# Fitting a nanobody to a WYL domain protein

A phenylalanine sits on a strand of the target, a WYL domain-containing protein from Clostridiaceae, offering a flat, oily ring among tyrosines and charged side chains. This tutorial follows a nanobody modelled against that surface. Every structure and binding outcome here is computed, and none is measured.

Target sequence: MYPQDYRRPCEVISYYKEGKVYPLKFRFYSVENAAYYVYEVEKIYYVLEEHSNGLTEKTFFVRGKRKRLKERHALYLDPRHKSWWILT

Starting nanobody: EVQLVESGGGVVQPGGSLRLSCAASGFDIFFFRMYWYRQAAGIERELIASIRVGRPPDYVDSVKGRFTISRDNSENTMYLQMNSLRAEDTGLYYCAKAPPPNARPPLPGSSGIDVWGQGTLVTVSS

Folding the sequences together gives this model.
Amino acid sequence: MYPQDYRRPCEVISYYKEGKVYPLKFRFYSVENAAYYVYEVEKIYYVLEEHSNGLTEKTFFVRGKRKRLKERHALYLDPRHKSWWILT
Amino acid sequence: EVQLVESGGGVVQPGGSLRLSCAASGFDIFFFRMYWYRQAAGIERELIASIRVGRPPDYVDSVKGRFTISRDNSENTMYLQMNSLRAEDTGLYYCAKAPPPNARPPLPGSSGIDVWGQGTLVTVSS
């Protein structure tokens, strides 16, 4: 599990097919700018799977698009709470 | 092709500072755990620091508080800031990349690394 100082909560719209999850869009709140930053997932480079204590943690390394900007992000799906995070 | 190129090594006096660079090409360092190793004469390569997104950097005890690993994803470059250098820090410094993905750091030595740089020499002498 990733430490709180190195992750931020985010919301993800995902697609499920044949028992697999694929993130399609994500957003997080920027306190610095008092705004949500909304991204479309343009590409999934790969999925990191880490196995610990009978749980599988998944991290999706993606290219997200926001307006004209393309940014690399790591989207972590916490298996315990079924919650999504952006790793920092 | 995948390459790592270290630079910034040199000769410094004890107590001095150096900043090493590791320029990567052919892959994006954002996606991988990246490592610094060093090798003194007559000793196996020693893992000294590692960095990845989402976790604090790891350091071996002998460098903790003196060395800082960092990265600039836009320049695809990893750095090692070395302060308060000592004679025992003398050696060849290598940057390294593991294949995707490993939930734990590799053991001391070269096992589990798929790409090495050529090394940059650091000499700490009075």
């Amino acid at each position: 599990m990733y430490p709180q100082d190195y992750r931020r909560p985010c919301e993800v719209i995902s697609y499920y097919k044949e028992g697999k999850v694929y993130p399609l869009k994500f957003r997080f709140y920027s306190v610095e700018n008092a705004a949500y930053y909304v991204y479309e997932v343009e590409k999934i480079y790969y999925v990191l799977e880490e196995h610990s204590n009978g749980l599988t943690e998944k991290t999706f390394f993606v290219r997200g698009k926001r307006k004209r900007l393309k940014e690399r992000h790591a989207l972590y799906l916490d298996p315990r709470h079924k919650s999504w995070w952006i790793l920092t | 092709e995948v390459q790592l190129v270290e630079s910034g090594g040199g000769v410094v006096q004890p107590g001095g500072s150096l900043r090493l660079s590791c320029a990567a090409s052919g892959f994006d360092i954002f996606f991988f755990r990246m490592y610094w190793y060093r090798q003194a004469a007559g000793i196996e390569r020693e893992l000294i620091a590692s960095i990845r997104v989402g976790r604090p950097p790891d350091y071996v005890d002998s460098v903790k508080g003196r060395f800082t690993i960092s990265r600039d994803n836009s320049e695809n470059t990893m750095y090692l800031q070395m302060n308060s250098l000592r004679a025992e820090d003398t050696g060849l410094y290598y940057c390294a990349k593991a294949p995707p993905p490993n939930a734990r750091p590799p053991l001391p030595g070269s096992s589990g690394i798929d790409v090495w740089g050529q090394g940059t020499l650091v000499t700490v002498s009075s």

That phenylalanine is target F61. From the binder's CDR1 loop, F30 and F31 both rest against it, while D28 forms a salt bridge with target R72. In CDR2, binder V53 touches target F61, L87 and T88, binder G54 hydrogen-bonds to T88 backbone to backbone, and binder R52 engages target Y2 and E50. In CDR3, binder P100 leans on target Y46.

Each design is made from the baseline, meaning the best design so far. All mutations are in the binder.

## CDR1 and CDR2 around target F61

Q: How should D28E + F31V + G54T rank against the baseline?

A: Below it, in predicted binding. E28 keeps the salt bridge, but the smaller V31 loses target Y45 and R72 and the backbone hydrogen bond to Y46. T54 trades its bond to target T88 for contact with Y2 and L87, and binder R52 lets go of target Y2 and E50. Either loop could be responsible.

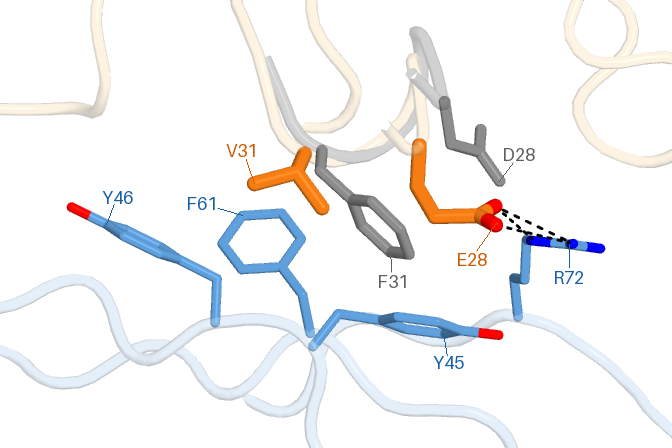
F31V and D28E near target Y45, Y46, F61 and R72, with old side chains gray, new ones orange and target residues blue. In every panel, a dashed line is a polar contact in that particular model; the text counts only contacts that most of the models share.

Q: Does R52E + G54Y help or hurt?

A: It hurts predicted binding badly, and no reliable pose emerges. R52 pairs with target E50 in the baseline, so glutamate may replace attraction with repulsion. Tyrosine also adds bulk where glycine lies close to target T88.

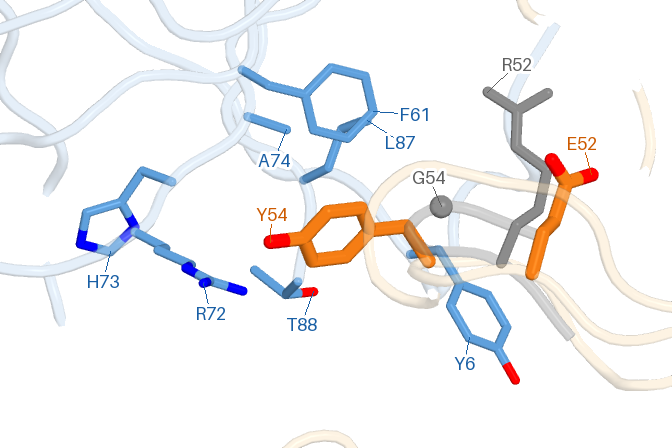
G54Y and R52E with target Y6, F61, L87 and T88.

Q: What is the binding outcome of F31S + G54Y + R55K?

A: Greatly impaired, by prediction, with the binder's placement left uncertain. Serine is unlikely to replace a ring that touches target Y45, Y46, F61 and R72. Lysine keeps the charge of R55, which rests on target Y2, but glycine 54 is again replaced.

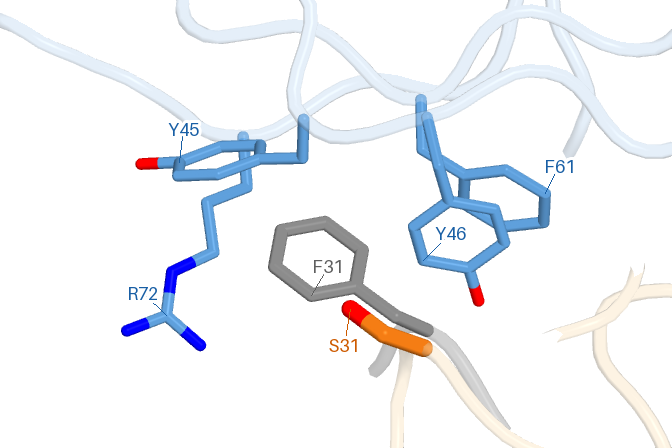
F31S beside target Y45, Y46, F61 and R72.

Q: Where does F30R + R52K rank against the baseline?

A: Far below it in the predictions. With no dependable pose, the old contacts are the only guide. Arginine brings charge to where F30 lies against target F61, R72, H73 and A74. Lysine stays positive, but may not span target Y2 and E50 as arginine's broad tip does.

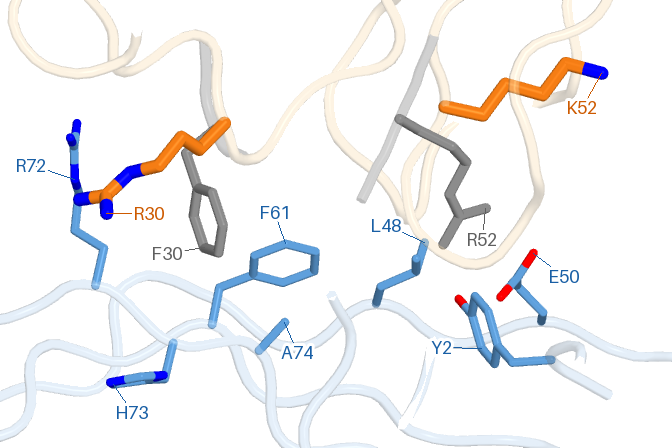
F30R and R52K laid onto the baseline pose, near target Y2, E50, F61 and R72.

Q: Does F30Y + F31T + F32P help or hurt?

A: It is predicted to hurt greatly, and the complex has no clear arrangement. F30 gains a hydroxyl that may be hard to bury, and F31 loses its ring. F32 only grazes target Y46, but proline there could reshape CDR1.

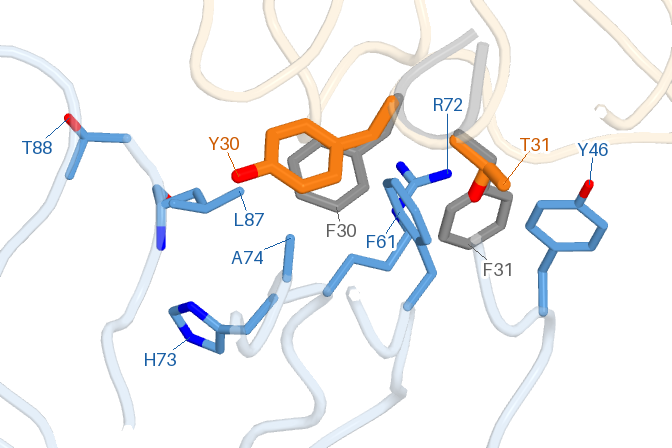
F30Y and F31T with target Y46, F61, R72 and H73.

Q: How does binding fare with R52L + G54S?

A: Predicted binding is severely impaired, with no trustworthy pose. Leucine can make neither the salt bridge to target E50 nor the side-chain hydrogen bond to Y2. Even a small serine might disturb the backbone beside target T88, though its share is unknown.

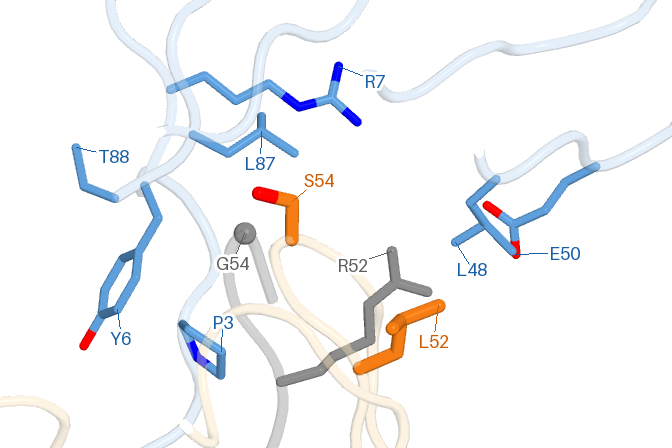
G54S and R52L with target Y6, E50, L87 and T88.

Q: How should V53S + G54I rank?

A: Far below the baseline in computed binding, and without a settled pose. Serine removes a nonpolar side chain from beside target F61 and L87, while isoleucine adds one next door. Hydrophobic bulk seems not to be transferable between these neighbours.

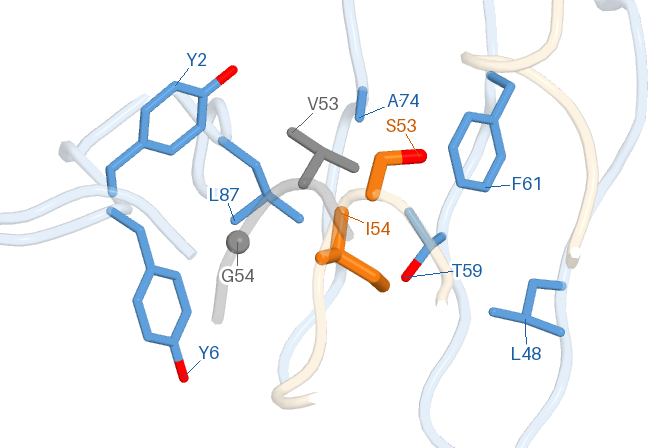
G54I and V53S near target Y2, F61, A74 and L87.

Q: Does D28E + F31Y help or hurt?

A: It helps predicted binding, and this design becomes the baseline. E28 preserves the packing and salt bridge with target R72. Y31 gives up packing against target Y46 but keeps the backbone hydrogen bond to it. It also reaches target V62 and bonds to its backbone, plausibly through the new hydroxyl. Elsewhere, binder A103 meets target E50, and binder F30 leaves F61. The added bond is an attractive explanation, but neither mutation is tested alone.

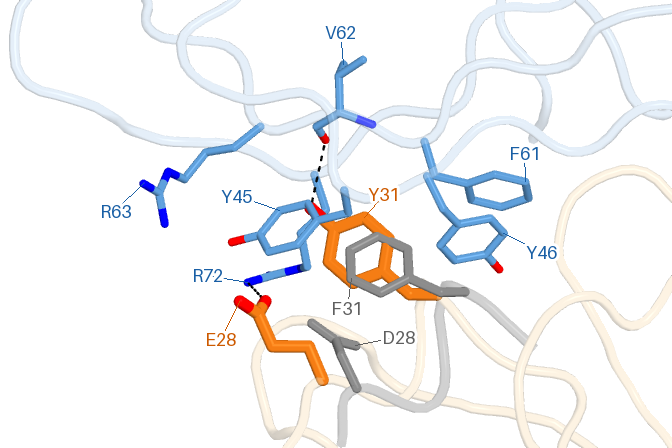
F31Y and D28E with target Y45, Y46, F61, V62 and R72.

## CDR3 and its neighbouring loops along the strands

Q: What is the binding outcome of E28T + P100Y?

A: Strongly impaired, according to a prediction that yields no firm pose. Threonine lacks the charge to pair with target R72. Tyrosine replaces a compact, rigid proline against target Y46, and may crowd that spot or alter the shape of CDR3.

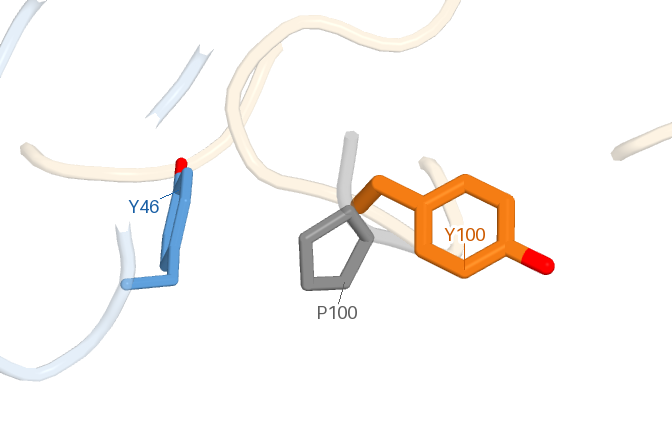
P100Y laid onto the baseline pose, beside target Y46.

Q: Where does G54T + A103Y rank?

A: Far below the baseline in predicted binding. The new contacts cannot be read with confidence, but both mutations enlarge small residues that lie close to the target, G54 at T88 and A103 at E50. Crowding at either is plausible.

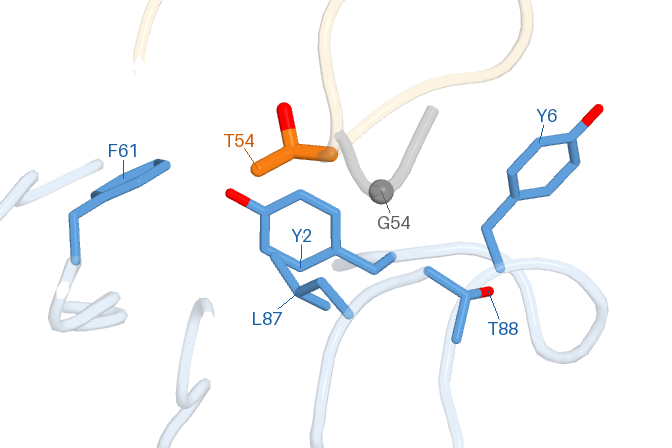
G54T laid onto the baseline pose, near target Y2, L87 and T88.

Q: Does Y31I + V53I + R104K help or hurt?

A: It helps greatly in the predictions, and all three mutations join E28 in the new baseline. I31 fits against target Y45, Y46 and F61, giving up the hydrogen bonds of Y31. I53 keeps target L87 and T88 and exchanges F61 for A74. Position 104 has no stable contact before or after.

The neighbours adjust too. Binder E28 and F30 both gain target Y45, and F30 regains F61 while leaving A74. Binder R52 stops packing against target Y2, and binder R55 loses a salt bridge to E50. A better nonpolar fit may outweigh the lost polar bonds, although no single mutation can take the credit.

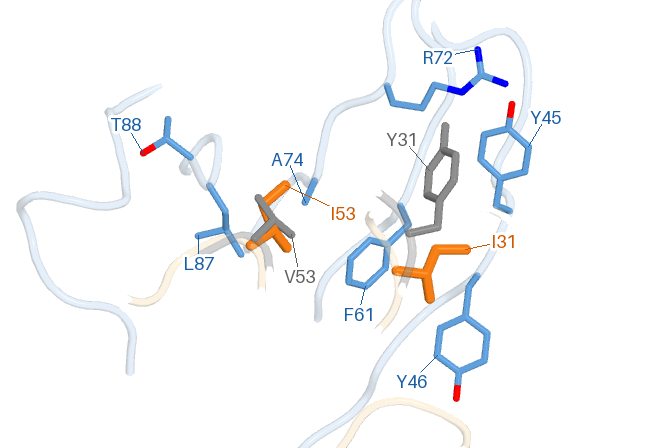
Y31I and V53I with target Y45, Y46, F61, A74, L87 and T88.

Q: How does binding fare with I31N + R55G + A103R?

A: It is predicted to be heavily impaired, with no convincing pose. Asparagine brings a polar amide to the rings of target Y45, Y46 and F61, where shedding its water is probably costly. Glycine removes the side chain resting on target Y2, and arginine is much larger than the alanine that skims target E50.

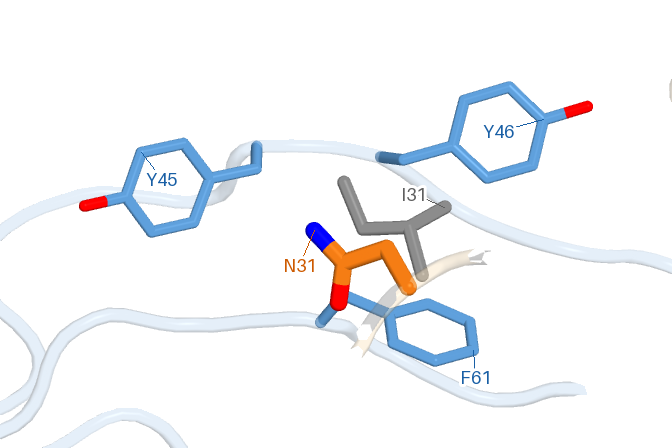
I31N laid onto the baseline pose, among target Y45, Y46 and F61.

## The aromatic patch and the target's chain ends

Q: How should F30V + G54L rank against the baseline?

A: Far below it, by prediction, with the pose unresolved. Valine is probably too short to cover target Y45, F61, R72 and H73 as F30 does. Leucine adds bulk at the backbone contact with T88, the last residue of the target chain.

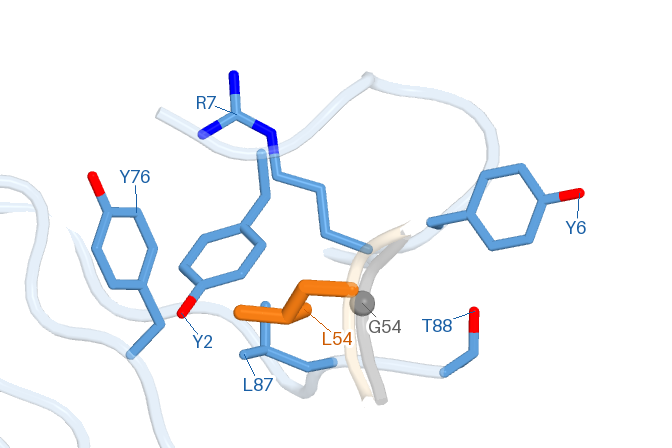
G54L laid onto the baseline pose, near target Y2, Y6, L87 and T88.

Q: Does I31T + R52K + G54Q help or hurt?

A: It hurts modelled binding severely and leaves no reliable placement. Threonine branches like isoleucine, but is smaller and more polar against the target's aromatic patch. The other mutations put the CDR2 bonds to target Y2, E50 and T88 at risk.

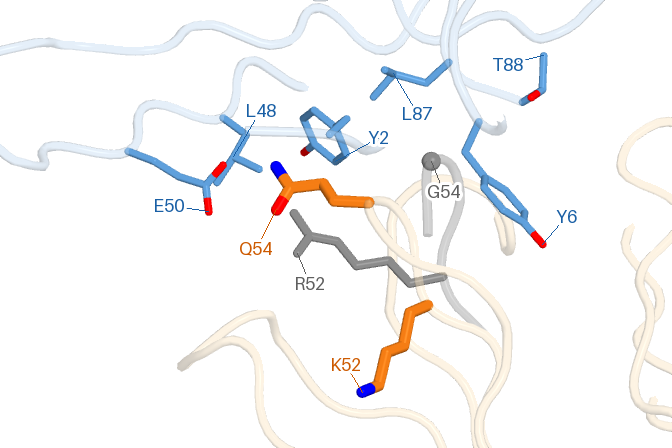
G54Q and R52K laid onto the baseline pose, with target Y2, E50, L87 and T88.

Q: What is the binding outcome of E28D + I31F?

A: Greatly impaired predicted binding, even though both are starting residues. D28 keeps the salt bridge to target R72, but it and binder F30 lose target Y45. F31 touches target Y45 and F61 but misses Y46. Because I53 and K104 stay in place, this comparison shows that E28 and I31, taken together, matter to the baseline, perhaps by seating CDR1 against the target's tyrosines.

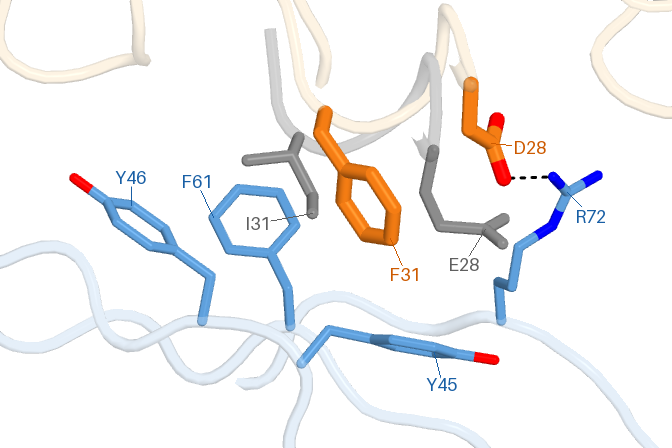
I31F and E28D beside target Y45, Y46, F61 and R72.

Q: Where does G54V + P57Y rank?

A: Far below the baseline in expected binding. V54 touches target Y2 and L87, and the backbone bond with T88 passes to binder R55. Binder I53 loses T88, while R52 and R55 lose their hold on target Y2. Y57 finds no lasting contact where proline brushes target Y6. The pattern suggests that CDR2 shifts to make room for valine.

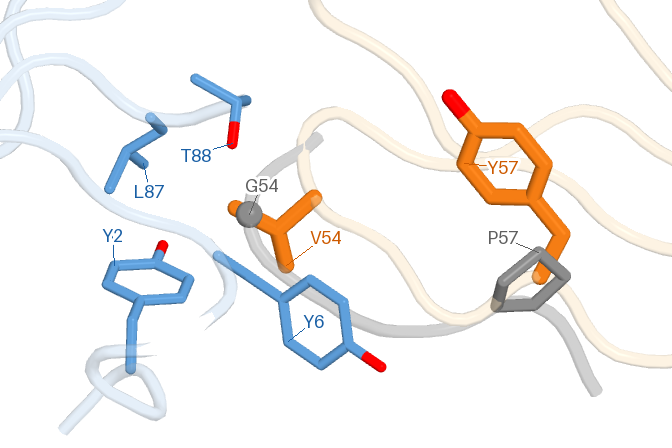
G54V and P57Y with target Y2, Y6, L87 and T88.

Q: Does R55G + D58Y + P100R help or hurt?

A: Neither: predicted binding is about the same, and the baseline stays. Position 55 stops packing against target Y2, position 100 leaves target Y46, and binder R52 loses its hydrogen bond to Y2. Position 58 has no steady contact in either form. These interactions may be dispensable, since the contacts reveal nothing that compensates.

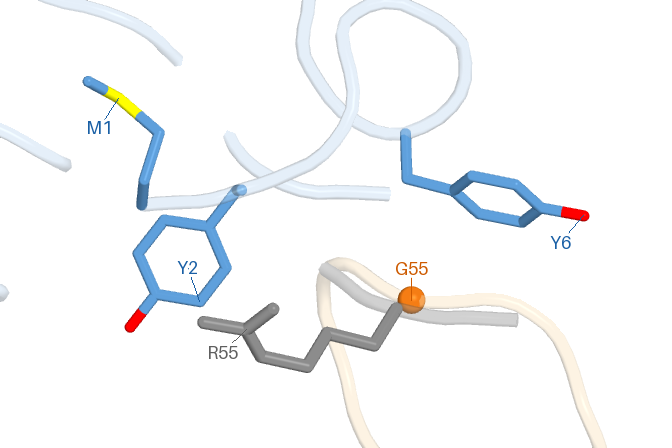
R55G near target M1, Y2 and Y6.

Q: How does binding fare with R52F + G54Y?

A: It is sharply impaired in the prediction. F52 makes no steady contact, giving up target Y2 and E50. Y54 spreads over target Y2, F61, A74 and L87, but binder I53 loses A74 and L87. The new ring appears to take over its neighbour's surface, so its contacts need not be a net gain.

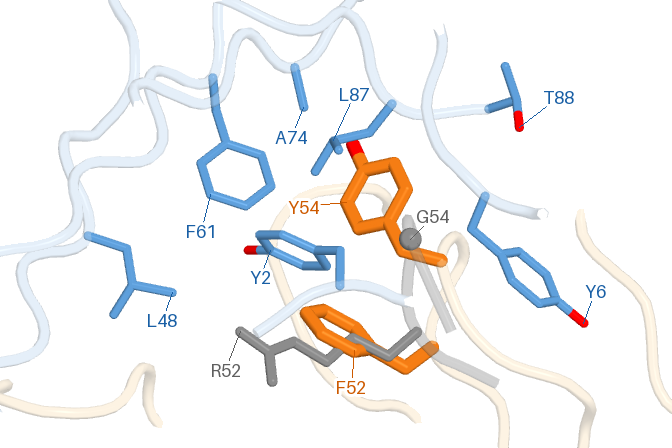
G54Y and R52F with target Y2, F61, A74 and L87.

Q: How should F30L + I31V + P101S rank against the baseline?

A: Far below it in predicted binding. L30 and V31 remain nonpolar and still touch target F61, but both lose Y45. S101 only skims target L48, against which proline sits closely. Reach and shape seem to matter as well as hydrophobicity.

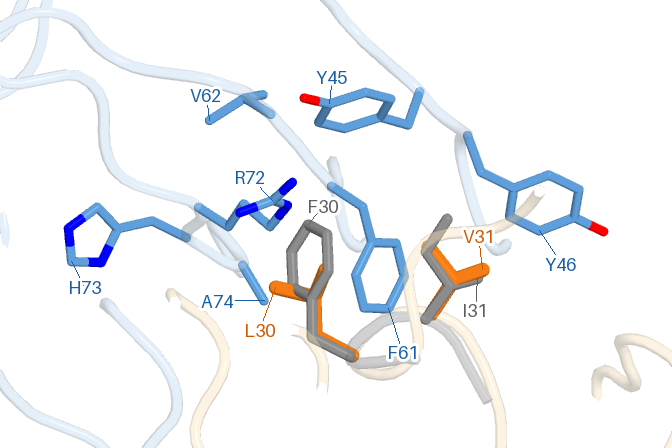
F30L and I31V with target Y45, Y46, F61, R72 and H73.

## The whole interface

The best design is the one produced by Y31I + V53I + R104K. It differs from the start by D28E + F31I + V53I + R104K, has a confidently modelled interface, and is predicted to bind far better.

Final nanobody: EVQLVESGGGVVQPGGSLRLSCAASGFEIFIFRMYWYRQAAGIERELIASIRIGRPPDYVDSVKGRFTISRDNSENTMYLQMNSLRAEDTGLYYCAKAPPPNAKPPLPGSSGIDVWGQGTLVTVSS

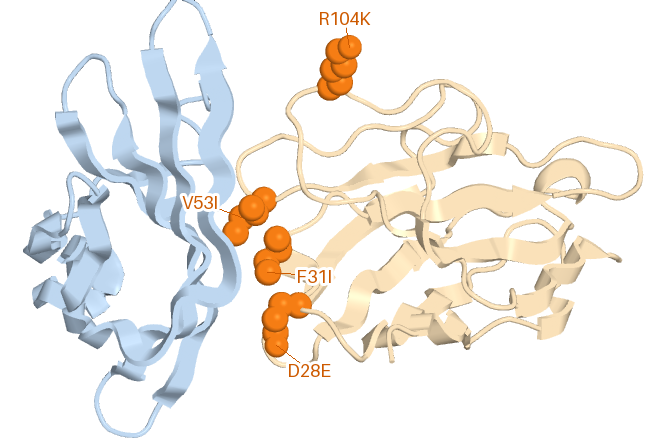
The final complex, with the target pale blue, the binder pale orange and side chains that differ from the start as orange spheres.

In CDR1, the predictions favor close nonpolar packing on target Y45, Y46 and F61, supplied by phenylalanine at binder position 30 and isoleucine at 31, with glutamate at 28 pairing with target R72. Each of these reaches Y45. Designs with smaller or charged residues at 30, or with valine or small polar residues at 31, all fare worse.

In CDR2, they favor arginine at 52 facing target E50, isoleucine at 53 against target A74, L87 and T88, and glycine at 54 for the backbone bond to T88. Every design that replaces R52 or G54 ranks lower, although always with other mutations present. Binder positions 55, 58 and 100 look more tolerant, on the evidence of one design, and K104 has no demonstrated role.

Overall, the predictions favor a binder that covers the aromatic patch with well-fitted hydrophobic side chains, keeps opposite charges facing target R72 and E50, and avoids any side chain at position 54.